# Substitutions in a nanobody against a bacterial effector binding domain

The target, the effector binding domain of a Microbacteriaceae transcription activator, poses a problem of mixed chemistry. Its site combines aliphatic and aromatic side chains with acidic groups and proline-rich loop surface, so a binder must cover nonpolar patches without leaving buried polar groups unpaired. All structures and binding outcomes here are computed, not measured.

Target sequence: MRQISYRRVEPVTVYAARIDAPGPGPDNVGPAIATVMPAFNEALIDAGRPLLEPGIFWYEPHDDSPELTVHVSFRAEDPPVPGDGYEVVTLPAVDTMAVLVHAGDMTGIGDSWGRLMEGVAADGYRIVGPCREVYLEAGDPEPGPDWVTELQAPVERG

Starting nanobody: QVQLQESGGGLVQAGGSLRLSCAASGTFFSIDSMGWYRQAPGKEREFVAAINLYQLPKYADSVKGRFTISRDNAKNTVYLQMNSLKPEDTAVYYCAVKDVDTTTGKEYYYWGQGTQVTVSS

Folding the sequences together gives this model.
Amino acid sequence: MRQISYRRVEPVTVYAARIDAPGPGPDNVGPAIATVMPAFNEALIDAGRPLLEPGIFWYEPHDDSPELTVHVSFRAEDPPVPGDGYEVVTLPAVDTMAVLVHAGDMTGIGDSWGRLMEGVAADGYRIVGPCREVYLEAGDPEPGPDWVTELQAPVERG
Amino acid sequence: QVQLQESGGGLVQAGGSLRLSCAASGTFFSIDSMGWYRQAPGKEREFVAAINLYQLPKYADSVKGRFTISRDNAKNTVYLQMNSLKPEDTAVYYCAVKDVDTTTGKEYYYWGQGTQVTVSS
Repeated sequence: MRQISYRRVEPVTVYAARIDAPGPGPDNVGPAIATVMPAFNEALIDAGRPLLEPGIFWYEPHDDSPELTVHVSFRAEDPPVPGDGYEVVTLPAVDTMAVLVHAGDMTGIGDSWGRLMEGVAADGYRIVGPCREVYLEAGDPEPGPDWVTELQAPVERG
Repeated sequence: QVQLQESGGGLVQAGGSLRLSCAASGTFFSIDSMGWYRQAPGKEREFVAAINLYQLPKYADSVKGRFTISRDNAKNTVYLQMNSLKPEDTAVYYCAVKDVDTTTGKEYYYWGQGTQVTVSS
């Protein structure tokens, strides 16, 4: 059974792009990511920026709508280099990040988010900011390494 | 049936560049990742780079900053741009594809026949 952990997360500067999705879940977010990522990757390559790990996606819900803004990103160089077709964004430190590791394909990620949300509430926390997916380097399995995704929710007591 | 066609290998002097391509043809469910492995004489096959369906790359530490992986989803083709080549990059480079039936979760793995890269000192 996967266990929710809680830790401080340090700030990170990324190159980012954004797109609106019609709602949460892999069936809505996956196509949005597939739409924004080719142009974003091309903009970074054209600007001479390497595609550095980790990839970090974060999600901003819209008020009064099922829509959300999906942010896609790669870690930026230090110092970051501004350019066309991407933004330079610094994700803030989070004092208490609730963390659940998802191993497996993207179709199961919704269930992992559900477990994180339920566990956070059961532990007496509330979510206080945009959730993140951090795409970690997996080991070297047979062809095409499995990505391990860290699901992150910033939380406070109460 | 699936076929992987690699190209772009060859002989190059140290400090030079090569670009490998691998075109995947056939019937696929959902290509989860495409990537490159290499095997030097007398060594085990090792991971070089991969890129998933969300265009997120991964690199072995030995190639970070020198190699760039990219993927063209319309052509089902993966590319490896290799810059600042060193004699220790000499190997047979293999294309690899992971295809996933997202309805069942069943995974299908395909390997290319390999392309030789030789970096002379």

Each round alters the incumbent, the best binder so far. Substituted residues are the binder's, and the residues they contact are the target's.

Round 1. E107N removes a CDR3 charge lying near the like charge of target Asp146. This binder is predicted to bind about as strongly as the starting design, which stays. Asn107 only grazes Asp146, and the original repulsion probably costs little.

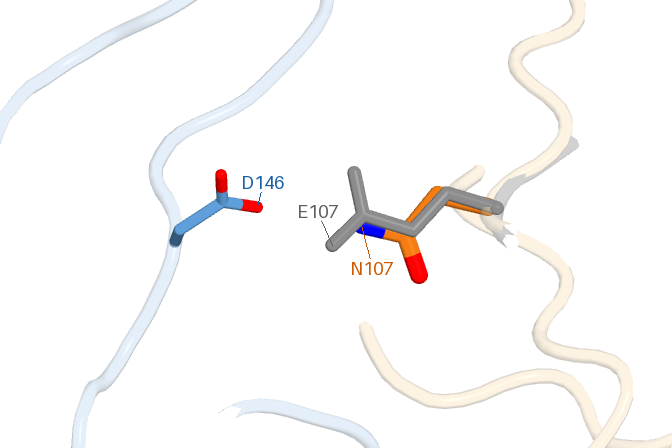
E107N beside target Asp146, with the old binder laid onto the new pose, the old side chain gray, the new one orange and the target blue. Throughout, dashed lines are the polar contacts of just the one model drawn; the discussion ignores those that don't recur across predictions.

Round 2. E107R reverses that charge, while Y109W enlarges a CDR3 ring resting on target Glu142 and Pro143. Predicted binding shows no clear movement, and neither is kept. Arg107 forms a salt bridge with Asp146, and Trp109 touches Pro143 but not Glu142. The ion pair may barely repay the cost of shedding water.

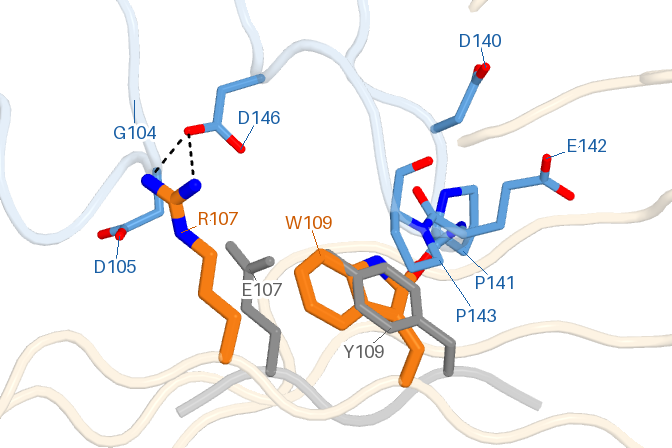
E107R and Y109W with target Asp105, Glu142, Pro143 and Asp146.

Round 3. Y54R replaces a CDR2 tyrosine lying against target Gly30, Ile33, Phe57 and Met106. According to the prediction, the binder holds the target better, and it becomes the incumbent. Arg54 keeps all those contacts except Gly30, forms a salt bridge with Glu133 and hydrogen-bonds to Tyr135. Its aliphatic stem and charged tip appear to suit a nonpolar pocket containing an acid. Binder Asp32 also gains a hydrogen bond to the Met106 backbone.

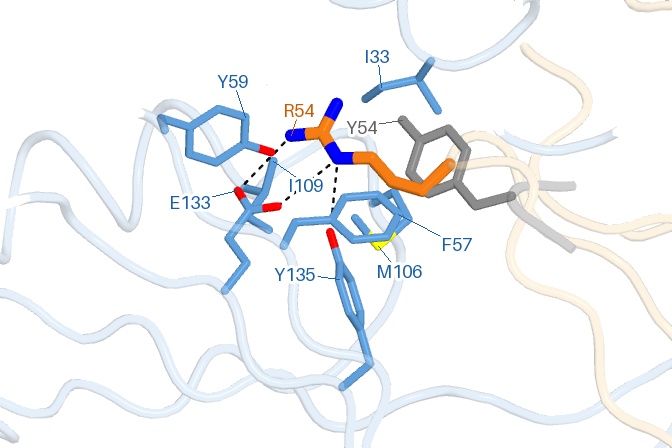
Y54R among target Ile33, Phe57, Met106, Glu133 and Tyr135.

Round 4. R54K changes the cation paired with target Glu133, and V97Y enlarges a CDR3 residue with no stable contact. The variant is expected to bind about as strongly as the incumbent, which remains. Lys54 keeps the salt bridge and hydrogen-bonds to target Tyr59 and Tyr135, while Tyr97 hardly reaches Pro143. Either long cation seems able to serve this pocket.

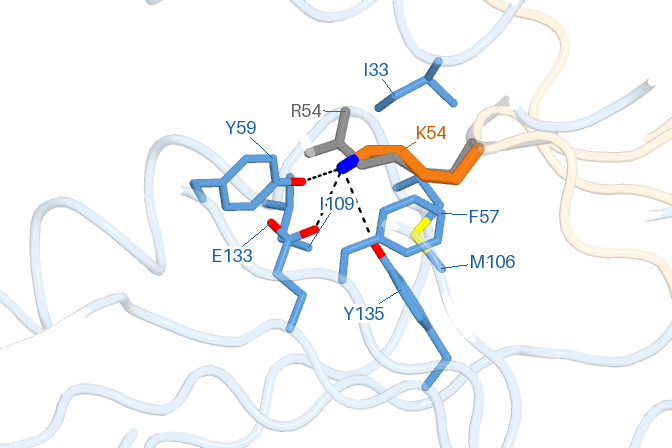
R54K among target Phe57, Tyr59, Glu133 and Tyr135.

Round 5. D32F replaces the CDR1 aspartate that adjoins target Asp105 and bonds to the Met106 backbone. L56E replaces a CDR2 leucine nestled against Met37, Phe57, Phe74 and Tyr135. Predicted binding moves sharply downward, and both are dropped. No reliable pose emerges. Burying a carboxylate among nonpolar groups is plausibly costly, but either substitution could be responsible.

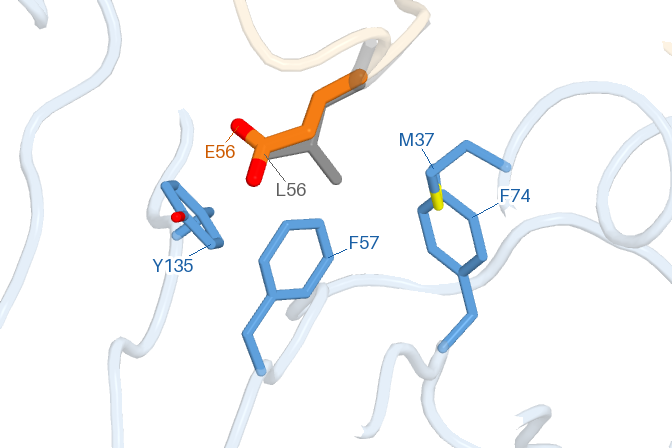
L56E, with the variant laid onto the earlier design's pose, beside target Met37, Phe57, Phe74 and Tyr135.

Round 6. L53R puts a charge where a CDR2 leucine just brushes target Met106. The modelled binder is no better or worse at holding the target, so Leu53 stays. Arg53 only skims Met106 and Thr107, suggesting a peripheral position, and binder Lys58 loses a salt bridge with Glu137.

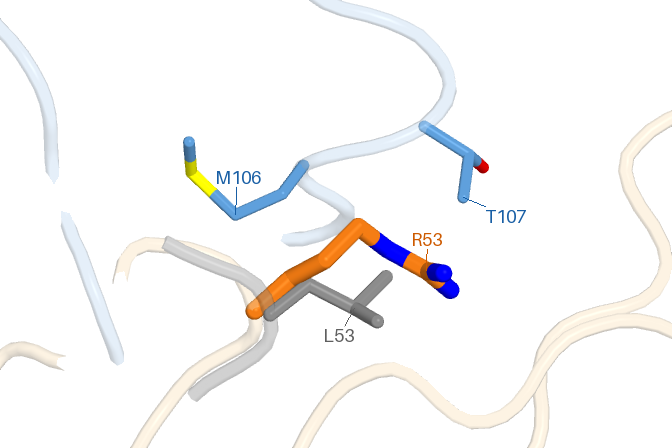
L53R near target Met106 and Thr107.

Round 7. S33T alters a CDR1 serine that currently has no steady partner, and L56T shortens the leucine against target Met37, Phe57, Phe74 and Tyr135. This binder is predicted to bind more weakly than the incumbent and is set aside. Thr33 touches and hydrogen-bonds to Trp147, but Thr56 retains only Tyr135, to which binder Arg54 loses its hydrogen bond. Lost nonpolar coverage at position 56 is the likelier cause.

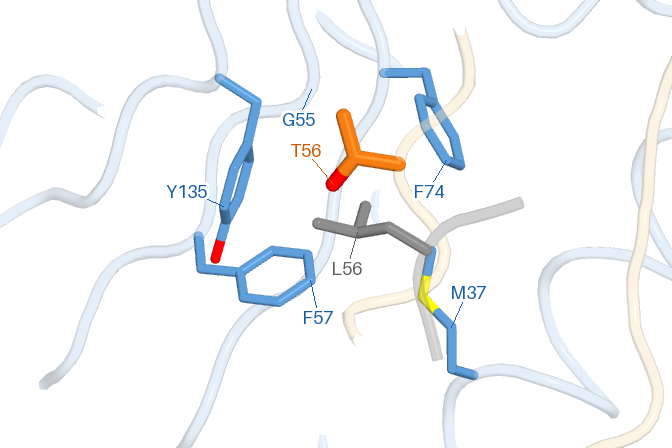
L56T with target Met37, Phe57, Phe74 and Tyr135.

Round 8. Q55M replaces a CDR2 glutamine lying on target Ala34 and Met37, while L56I reshapes the neighboring leucine. The computed direction is upward, and both are carried forward. Met55 spreads across helical residues Ile33, Ala34, Met37 and Pro38, and Ile56 keeps Phe57, Phe74 and Tyr135. Broader hydrophobic coverage may explain the gain, although the two contributions are not separated.

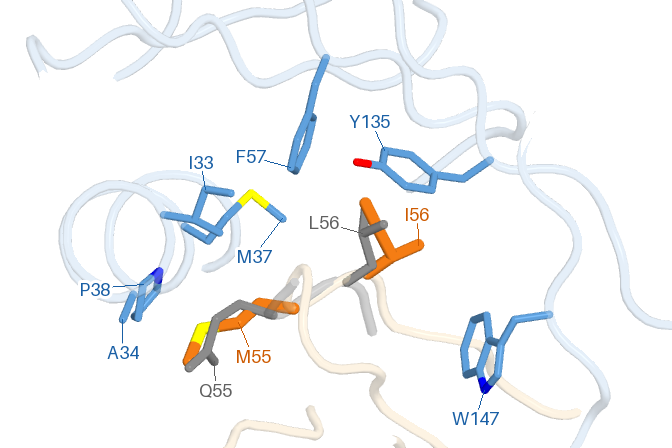
Q55M and L56I with target Ile33, Ala34, Met37, Pro38, Phe57 and Tyr135.

Round 9. D32T removes the carboxylate near target Asp105, at a residue that also touches Met106 and bonds to its backbone. The prediction makes the binder far worse at holding the target, and Asp32 stays. Thr32 touches only Asp105. Losing the Met106 contacts apparently outweighs both the relief of repulsion and a new salt bridge from binder Lys98 to Asp146.

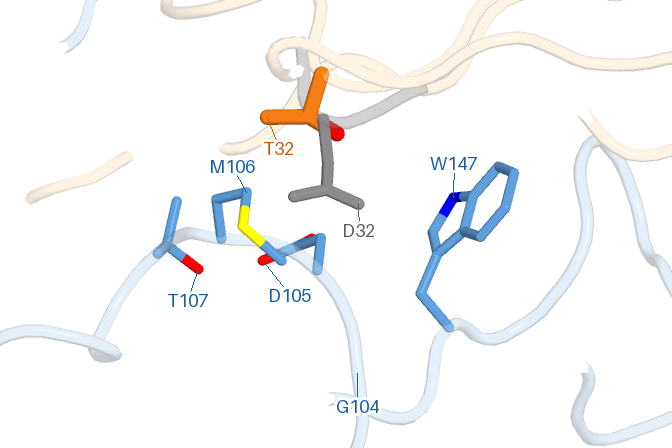
D32T beside target Asp105, Met106 and Thr107.

Round 10. N52L replaces a CDR2 amide set against target Met106 and Trp147, and M55L puts a branched side chain where methionine covers the target helix. This binder is expected to bind far more weakly than the incumbent and is discarded. Its placement is too uncertain for contacts to explain the loss or assign it to either substitution.

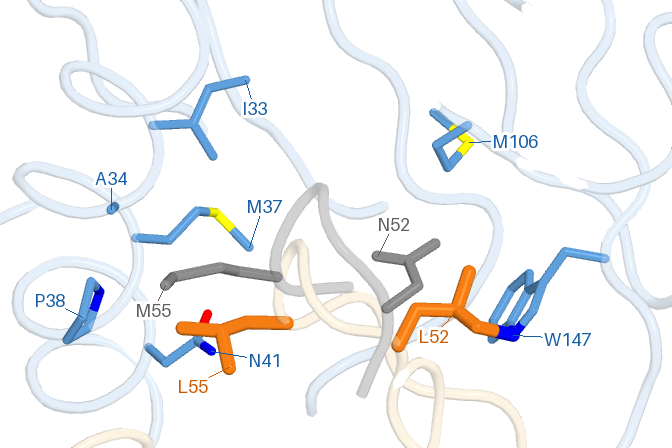
N52L and M55L with target Ala34, Met37, Met106 and Trp147.

Round 11. D32K reverses the charge beside target Asp105, replacing the group bonded to the Met106 backbone. Predicted binding falls steeply, and the incumbent stands. There is no dependable pose, but lysine's side chain cannot accept a hydrogen bond from a backbone amide, which may matter more than an opposite charge.

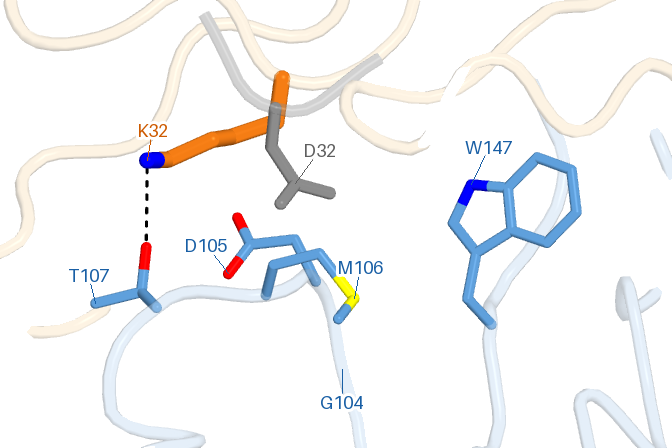
D32K beside target Asp105, Met106 and Thr107.

Round 12. S33T, now alone, adds a methyl group to a serine that in this incumbent touches target Trp147. By the prediction, it improves the binder's hold, and it is retained. Thr33 adds a hydrogen bond to Trp147, while binder Asp32 gains one to Thr107 and binder Tyr37 one to the Pro143 backbone. Branching may orient the hydroxyl. The result also points to L56T as the liability in round 7.

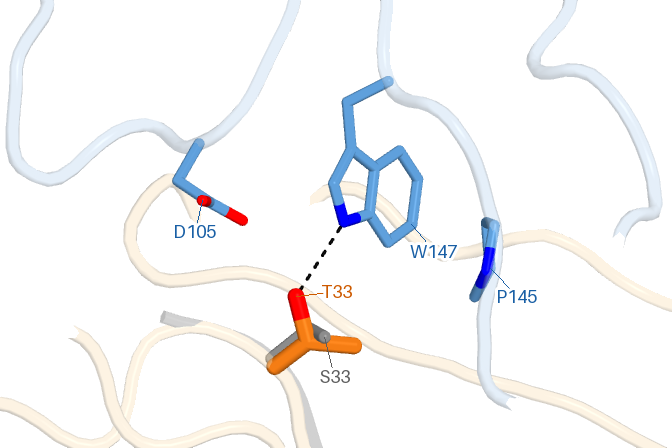
S33T with target Asp105, Pro145 and Trp147.

Round 13. T102N and Y109W change CDR3 residues resting on target Thr107 and Pro143, respectively. This binder is predicted to bind more strongly and becomes the incumbent. Asn102 stays on Thr107, and Trp109 covers both Pro143 and Gly144, though some contacts elsewhere lapse. The larger ring may help, but neither substitution is isolated, and Y109W brings no gain alongside E107R in round 2.

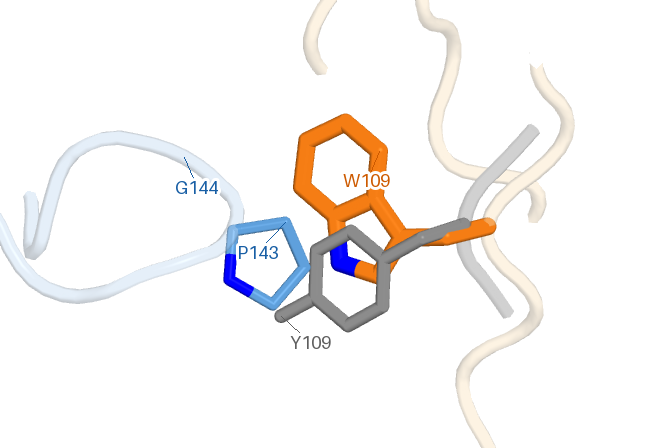
Y109W against target Pro143 and Gly144.

Round 14. N52D turns the amide against target Met106 and Trp147 into a similarly sized acid. Computed binding turns strongly downward, so Asn52 stays. Asp52 keeps only Trp147, binder Arg54 loses its bonds to Glu133 and Tyr135, and binder Asp32 loses one to the Thr107 backbone. An added negative charge near this acidic surface probably disturbs the surrounding polar network.

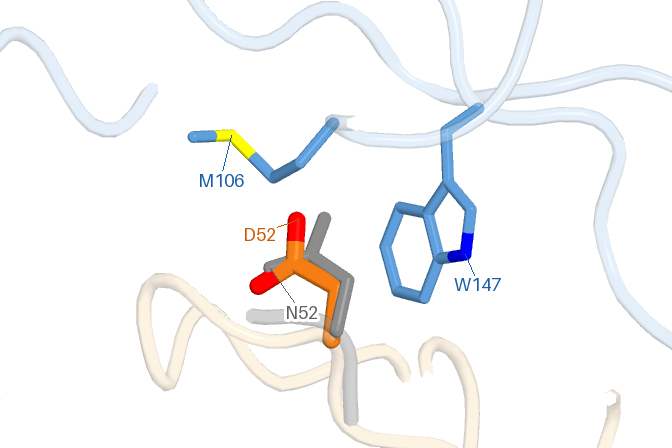
N52D with target Met106 and Trp147.

Round 15. A50L enlarges a small CDR2 residue that meets target Pro145. The modelled binder is worse at holding the target, and Ala50 remains. Leu50 reaches Gly144, Pro145 and Trp147, so lost contact does not explain the decline. Crowding of the loop is one possibility.

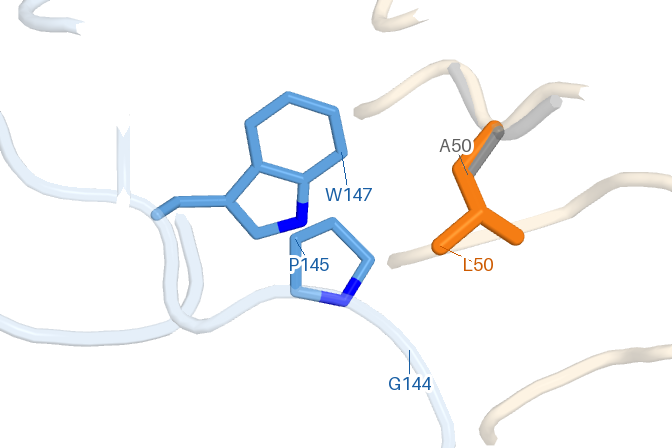
A50L against target Gly144, Pro145 and Trp147.

Round 16. R54Y restores tyrosine in place of the arginine bonded to target Glu133 and Tyr135. This binder is predicted to bind more weakly than the incumbent and is not kept. Tyr54 still touches Ile33, Phe57, Met106 and Tyr135 but makes neither polar bond, which suggests that those bonds underlie arginine's advantage.

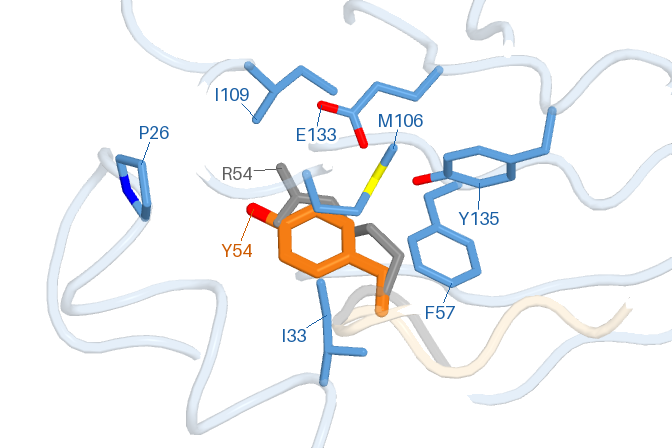
R54Y among target Ile33, Phe57, Met106, Glu133 and Tyr135.

The best design is that of round 13, which carries S33T, Y54R, Q55M, L56I, T102N and Y109W. It is predicted to bind far better than the starting nanobody, and its interface is modelled with confidence.

Final sequence: QVQLQESGGGLVQAGGSLRLSCAASGTFFSIDTMGWYRQAPGKEREFVAAINLRMIPKYADSVKGRFTISRDNAKNTVYLQMNSLKPEDTAVYYCAVKDVDNTTGKEYWYWGQGTQVTVSS

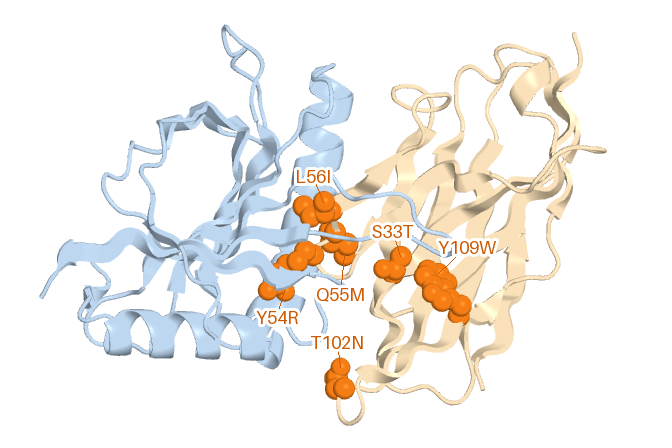
The final complex, with the target pale blue, the binder pale orange and the side chains that differ from the start as orange spheres.

The predictions favor an interface centered on CDR2. Binder position 54 needs a long cation that can lie along nonpolar residues and reach target Glu133. Methionine at 55 and isoleucine at 56 are favored as a pair, covering the target helix and the aromatic patch of Phe57, Phe74 and Tyr135. In CDR1, aspartate is preferred at 32, bonding to the Met106 and Thr107 backbone despite nearby Asp105, and threonine at 33, bonding to Trp147. Binder Asn102 and Trp109 help together at the target's loops.

The predictions disfavor replacing binder Asp32, placing an acid at 52 or enlarging 50 to leucine. Paired substitutions also argue, less directly, against polar residues at 56 and against leucines at both 52 and 55. The charge changes tried at 53 and 107 bring no predicted benefit, so a new salt bridge is not enough by itself.